The starting design is a 70-residue, three-helix minibinder set against ribosomal protein S7 from Prototheca zopfii, with its third helix making most of the contacts.

Target sequence: MEHVNQNKINLLEIQQIKNKMNPAVLTLNKFINLIMIDGKKTKAIKLFNDALTLLQKRVQLEMQNEKNKNISKSKDVLHIVFQAISNVTPCLEVRKVRRAGTTYLVPAMVSDTRGRGQGIRWIIEAARERRKNKSLSFAQCLAEELYLAANKQGKAREKRKELHNVALANRAFARYRWW

Starting design: QDEYEKMLEEAQEVLEEGEEAKDKGDKEELEELLIEMIEIYKDVKENVEDEFVRRSAKNFLILFLVMLED

In silico complex, binder last:
Amino acid sequence: MEHVNQNKINLLEIQQIKNKMNPAVLTLNKFINLIMIDGKKTKAIKLFNDALTLLQKRVQLEMQNEKNKNISKSKDVLHIVFQAISNVTPCLEVRKVRRAGTTYLVPAMVSDTRGRGQGIRWIIEAARERRKNKSLSFAQCLAEELYLAANKQGKAREKRKELHNVALANRAFARYRWW
Amino acid sequence: QDEYEKMLEEAQEVLEEGEEAKDKGDKEELEELLIEMIEIYKDVKENVEDEFVRRSAKNFLILFLVMLED
Repeated sequence: MEHVNQNKINLLEIQQIKNKMNPAVLTLNKFINLIMIDGKKTKAIKLFNDALTLLQKRVQLEMQNEKNKNISKSKDVLHIVFQAISNVTPCLEVRKVRRAGTTYLVPAMVSDTRGRGQGIRWIIEAARERRKNKSLSFAQCLAEELYLAANKQGKAREKRKELHNVALANRAFARYRWW
Repeated sequence: QDEYEKMLEEAQEVLEEGEEAKDKGDKEELEELLIEMIEIYKDVKENVEDEFVRRSAKNFLILFLVMLED
């Protein structure tokens, strides 16, 4: 066996690790891109990382209290973020469809990709609205909205309920789904 | 325990150095830092039983990979 530099990881191994993590990377990349302003991705990553630190502290405090049974028992902060996204991801969408001069609100099942995107947008919007008229950082607001979403609470969860209510109210028009 | 917490501090420093290297456009440094982050992840995965430490190391690697995405 040749004594090659054992501190170096070969290219194949690097690619295998990247492939294993790719689903999480794609979801978080979408999250971070939706936070990003003026193409400043490094700043958005820093804001997101700061929010994760605050979220981790918030969850650790609640685990000591043991009152909140809706939070995952995992200490993995990214697992909590994915739980938050899952809890606010809608199952349905509603699109306007024009037929014979009449516009209908047509409900349908939403794709996983589109639904997750909508859920992420609702979390970010809720964080931005929470920040208004307060001396709170965006990272603090995002951490709190992620915490609430992980507990099936908060404005993002309310947006999901509102969309579902509209879809159900228009269930008779589901036959006009063309997509 | 304290040794593994220092490993997580190192991972945080690697991420921060990566952010600076990205801002400078230093692709060689980014590749070196990615390898360092992967090594931290593997060392923790293979040698640490604490689930918080194991998942934290994985999370730092995921965030580094997100930083590298367009």

On helix 3, binder Leu61, Ile62, Leu65 and Val66 cover a hydrophobic patch formed by target Met21, Ala24, Val25, Leu28 and Leu78, while binder Arg55 and Asn59 meet target Asp76. Helix 1 leans on target Thr42, and helix 2 reaches target Glu13 and Ile14. All structures and binding effects here are computed, not measured.

The first trial, Asp23Gln on binder helix 1, leaves predicted affinity about the same. Aspartate hydrogen-bonds to target Thr42, whereas glutamine only grazes it, so that bond seems dispensable. The starting design remains the current lead.

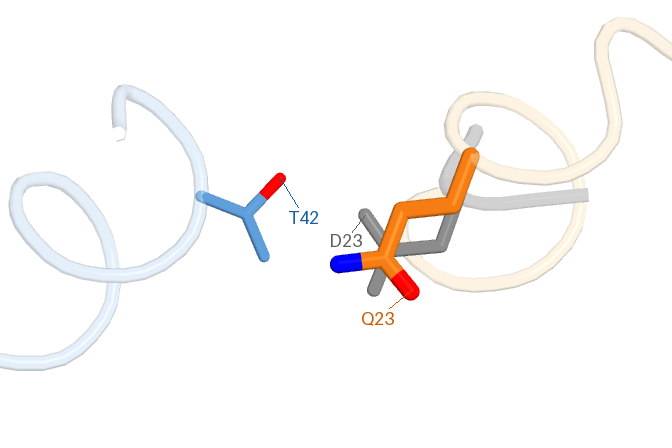
Asp23Gln beside target Thr42, with the old side chain gray, the new one orange and target residues blue. In every panel, a dashed line is a polar contact in that particular model; some don't hold up in repeat predictions, and the text doesn't count them.

Glu19Lys/Asp23Asn/Ile62Pro/Leu63Phe gives a predicted loss. The variant cannot be placed reliably, so its contacts are unknown. Proline is a plausible culprit, since it lacks the amide hydrogen a helix needs and replaces a side chain on the hydrophobic patch, but the trial does not isolate it.

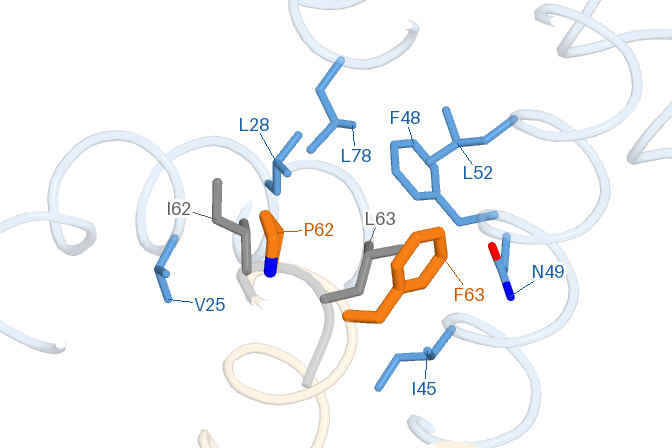
Leu63Phe and Ile62Pro, overlaid on the lead's pose, near target Val25, Phe48 and Leu78.

Phe52Val/Arg55Leu/Leu61Ile/Leu63Ala, all on helix 3, ranks worse. The original side chains rest against target Gln56, Asp76, Met21 and Phe48, respectively. No dependable pose emerges, but smaller side chains and a lost charge could loosen this whole face.

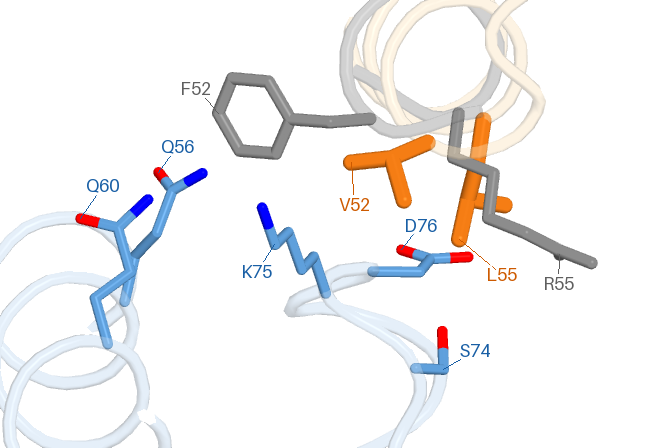
Phe52Val and Arg55Leu, overlaid on the lead's pose, near target Gln56 and Asp76.

With Gln12Arg/Glu19Arg/Lys45Tyr/Asn59Gln, predicted affinity is lower. Removing binder Lys45 should relieve repulsion from target Lys20, but the new arginines may face other target lysines, and binder Asn59's hydrogen bond to target Asp76 is at risk. The placement is too uncertain to separate these effects.

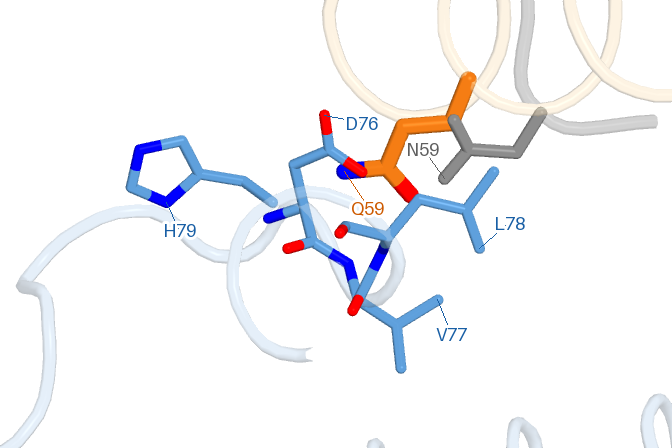
Asn59Gln, overlaid on the lead's pose, near target Asp76 and Leu78.

Lys22Pro/Leu63Met/Met67Lys/Glu69Met is predicted to be harmful. It puts a proline in helix 1 and a charge where binder Met67 lay against target Ile45. Either could be costly, though there is no trustworthy pose to check.

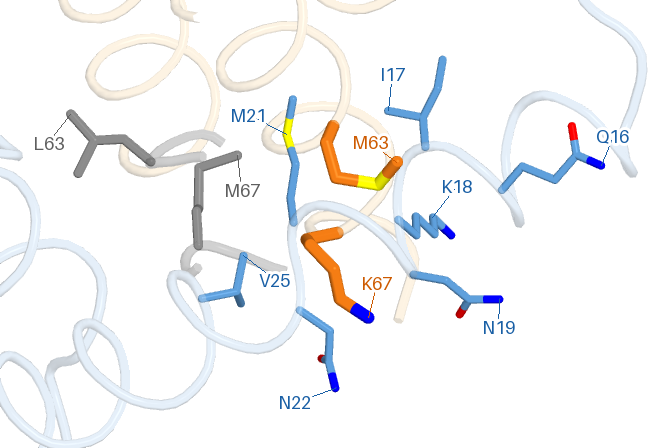
Leu63Met and Met67Lys, overlaid on the lead's pose, with target Lys18, Met21 and Val25.

Arg55Ile alone is expected to reduce affinity. Arginine lies against target Asp76, and with isoleucine the binder finds no clear placement. A branched hydrocarbon is probably a poor partner for that acidic loop residue.

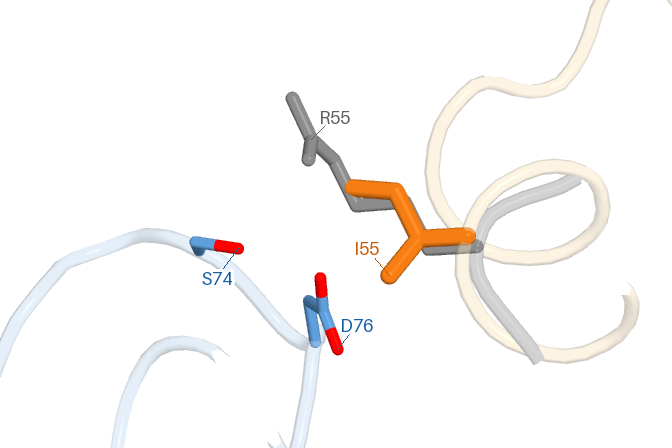
Arg55Ile, overlaid on the lead's pose, near target Ser74 and Asp76.

The next trial, Asn59Arg/Leu61Trp/Met67Phe, ranks worse. It enlarges three side chains that already touch target Asp76, Met21 and Ile45, respectively. Crowding is a reasonable guess, although the new contacts are unresolved.

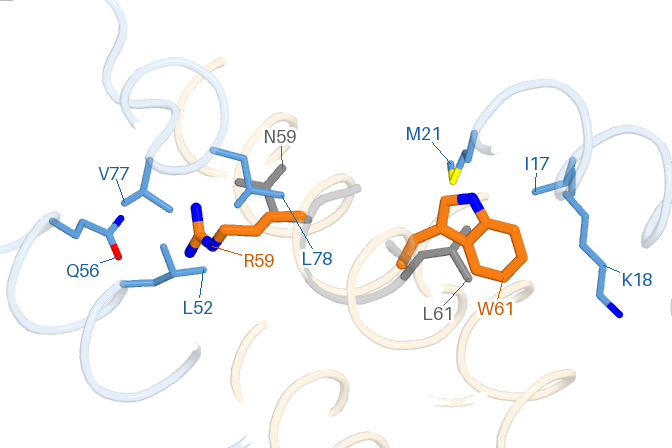
Asn59Arg and Leu61Trp, overlaid on the lead's pose, near target Met21, Gln56 and Leu78.

Arg55Gln/Ile62Val/Met67Leu brings a large predicted gain and becomes the current lead. Where arginine only leaned on target Asp76, glutamine hydrogen-bonds to it and to the backbone of target Val77. Binder Val62 keeps isoleucine's partners and adds target Val25, while binder Leu67 stays on target Ile45. Nearby, binder Phe52 gains a backbone hydrogen bond to target Gln56, though binder Leu63 leaves target Phe48. The new polar bonds are an attractive explanation, but the three replacements share the credit.

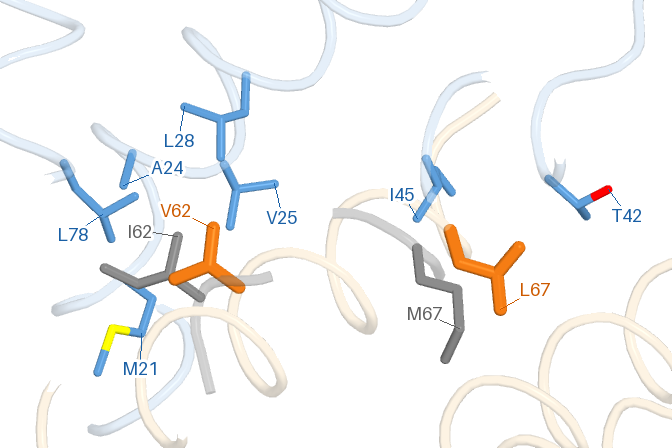
Ile62Val and Met67Leu with target Met21, Val25, Ile45 and Leu78.

On this new lead, Glu39Gln/Lys42Arg/Val62Gln/Phe64Gln ranks far worse. With no reliable pose, I suspect the polar amide at position 62, where valine sat on the hydrophobic patch. Binder Phe64 has no consistent target contact, but losing it might affect the fold.

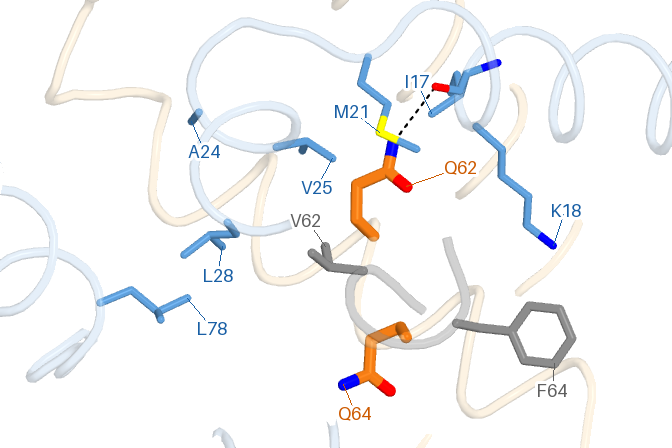
Val62Gln and Phe64Gln with target Met21, Val25 and Leu78.

Glu39Arg/Lys42Gln/Phe52Leu/Asp70Asn lowers predicted affinity. Binder Arg39 gains a hydrogen bond to the backbone of target Asn7, but binder Lys42's salt bridge to target Glu13 disappears. Leucine merely brushes target Gln56, where phenylalanine was well seated, and binder Gln55 loses its hydrogen bonds. Those losses apparently outweigh the new bond.

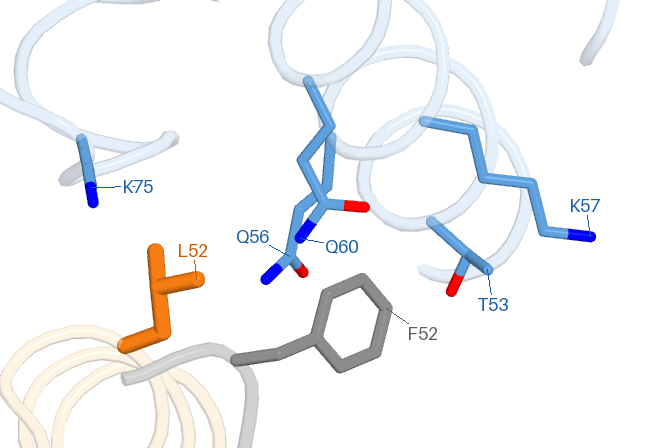
Phe52Leu near target Gln56, Lys57 and Gln60.

Gln12Tyr makes little difference to the ranking. Glutamine hardly reaches target Asn49, whereas tyrosine hydrogen-bonds to it, perhaps gaining little over bonding to water. The current lead is unchanged.

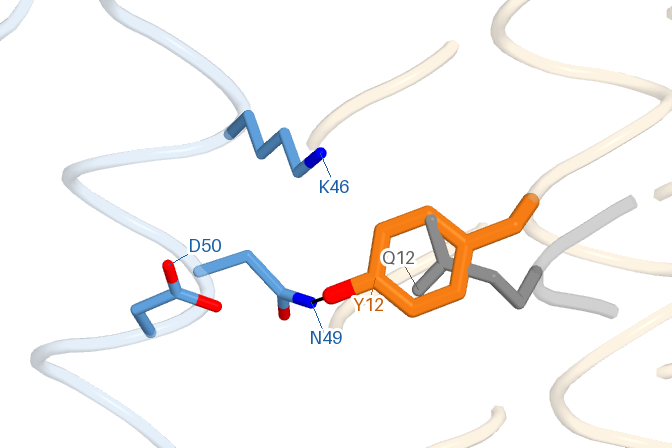
Gln12Tyr near target Lys46, Asn49 and Asp50.

Leu63His produces a large predicted loss. Leucine sits against target Ile45 and Asn49, and the histidine variant has no convincing placement. A polar, rigid ring probably suits this spot much less than an aliphatic side chain.

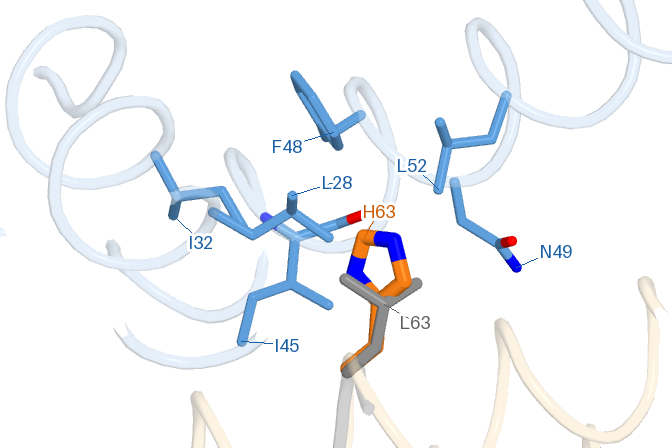
Leu63His, overlaid on the lead's pose, among target Ile45, Phe48 and Asn49.

For Lys42Arg/Val62Gln/Leu65Arg/Glu69Asp, predicted affinity is far lower. Binder Val62 and Leu65 both cover target Met21 and Val25, and burying an amide and a charge there should be expensive. That remains an inference, since the pose is uncertain and four residues change together.

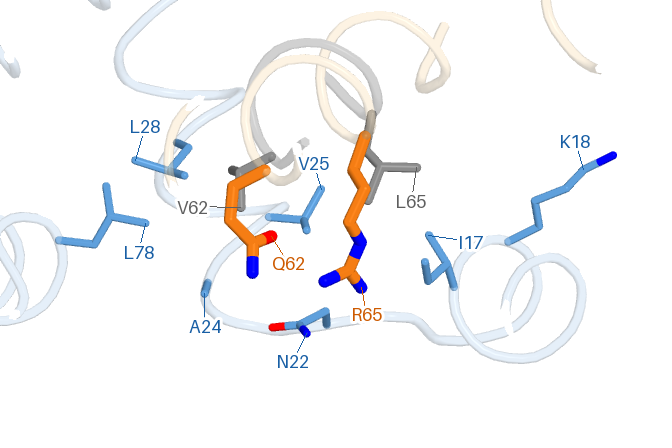
Leu65Arg and Val62Gln with target Lys18, Val25 and Leu78.

Leu8Arg, on helix 1, is predicted to be helpful and joins the current lead. Neither side chain touches the target consistently. Helix 2 gains packing with target Ile14 and loses some with target Ile9, but the contacts do not really explain the result.

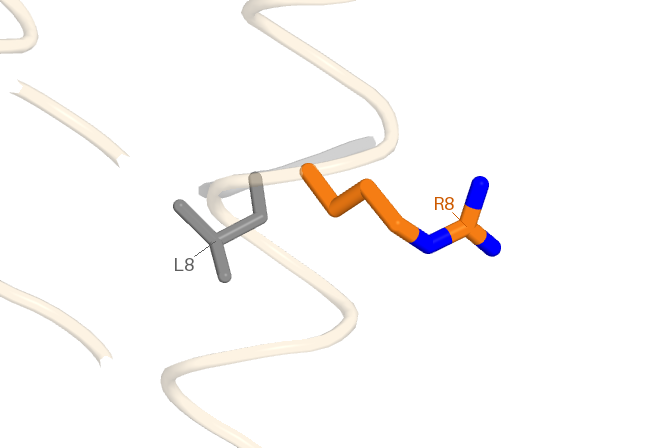
Leu8Arg, with no target residue close enough to draw.

Ala11Gly/Gln12Tyr/Val14Leu/Lys45Gln ranks better, and all four replacements carry forward. Binder Tyr12 lies against target Lys46 and hydrogen-bonds to target Asn49 and Asp50, while binder Arg8 now forms a salt bridge with that aspartate. Binder Gln45 removes the like charge near target Lys20; positions 11 and 14 have no lasting target contact. Since tyrosine alone was neutral earlier, the gain presumably depends on its companions or on Arg8 being present.

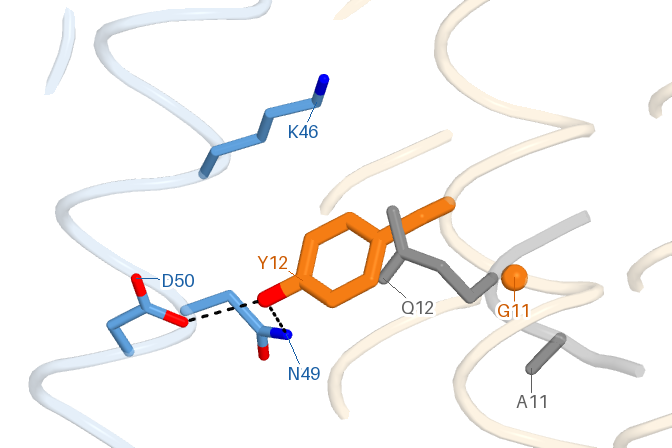
Gln12Tyr and Ala11Gly with target Lys46, Asn49 and Asp50.

Glu16Asp/Glu39Gln/Val62Ala is predicted to be harmless but no improvement, so the lead stays. Binder Asp16 preserves the salt bridge to target Lys46, and position 39 had little contact to lose. Alanine only skims the patch that valine covered, suggesting that position 62 may tolerate a smaller side chain provided it is nonpolar and suits a helix.

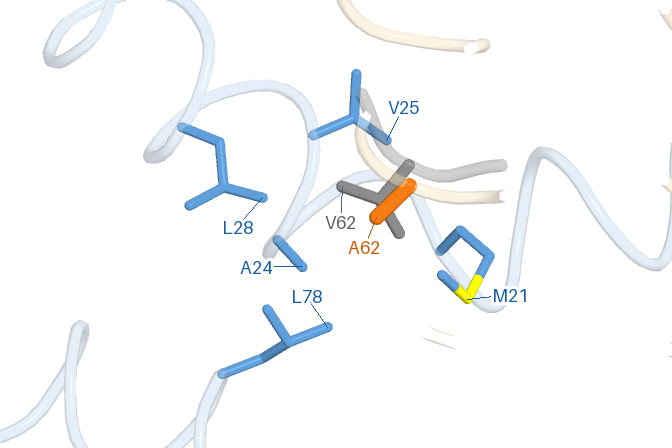
Val62Ala facing target Met21, Val25, Leu28 and Leu78.

With Gln55Asn, predicted affinity is essentially unchanged, and glutamine is retained. Asparagine gives up the hydrogen bond to target Asp76 but bonds to the backbone of target Lys75 and Val77. Either amide seems able to engage this loop.

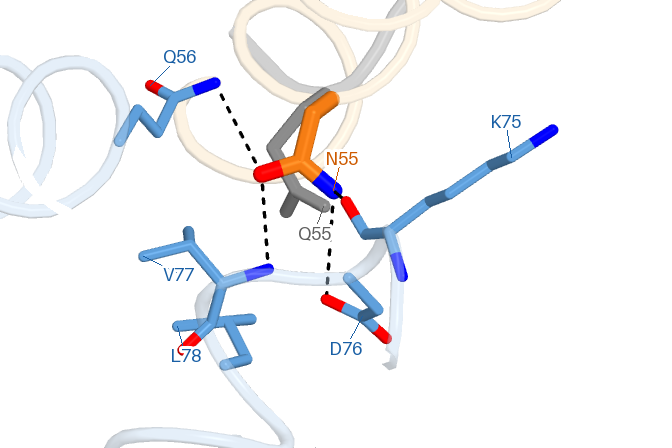
Gln55Asn near target Lys75, Asp76 and Val77.

The best design overall carries Leu8Arg/Ala11Gly/Gln12Tyr/Val14Leu/Lys45Gln/Arg55Gln/Ile62Val/Met67Leu. It ranks far better than the start, and its interface is predicted with confidence.

Final design: QDEYEKMREEGYELLEEGEEAKDKGDKEELEELLIEMIEIYKDVQENVEDEFVRQSAKNFLVLFLVLLED

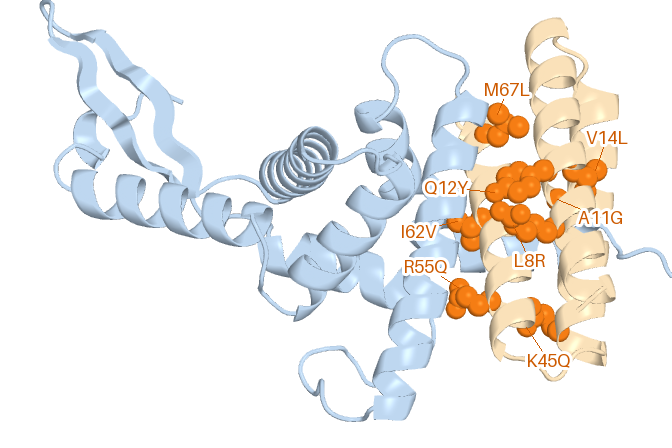
The final complex, with the target pale blue, the binder pale orange and side chains that differ from the start as orange spheres.

For this target, the predictions favor an aliphatic face on helix 3: binder Val62, Leu65 and Val66 over the patch around target Met21 and Val25, with binder Leu63 and Leu67 against target Ile45. Beside that core, they favor an amide at binder position 55 to hydrogen-bond with the loop around target Asp76. They also favor keeping binder Phe52 against target Gln56 and binder Lys42 paired with target Glu13, although neither was tested alone. On helix 1, the favored arrangement has Arg8, Tyr12 and Glu16 making charged and polar contacts with target Lys46, Asn49 and Asp50.

The clearest things to avoid, each isolated by a single replacement, are histidine at binder position 63 and isoleucine at 55. The combined trials also argue, less firmly, against prolines in the helices and against polar, charged or much bulkier side chains on the hydrophobic face.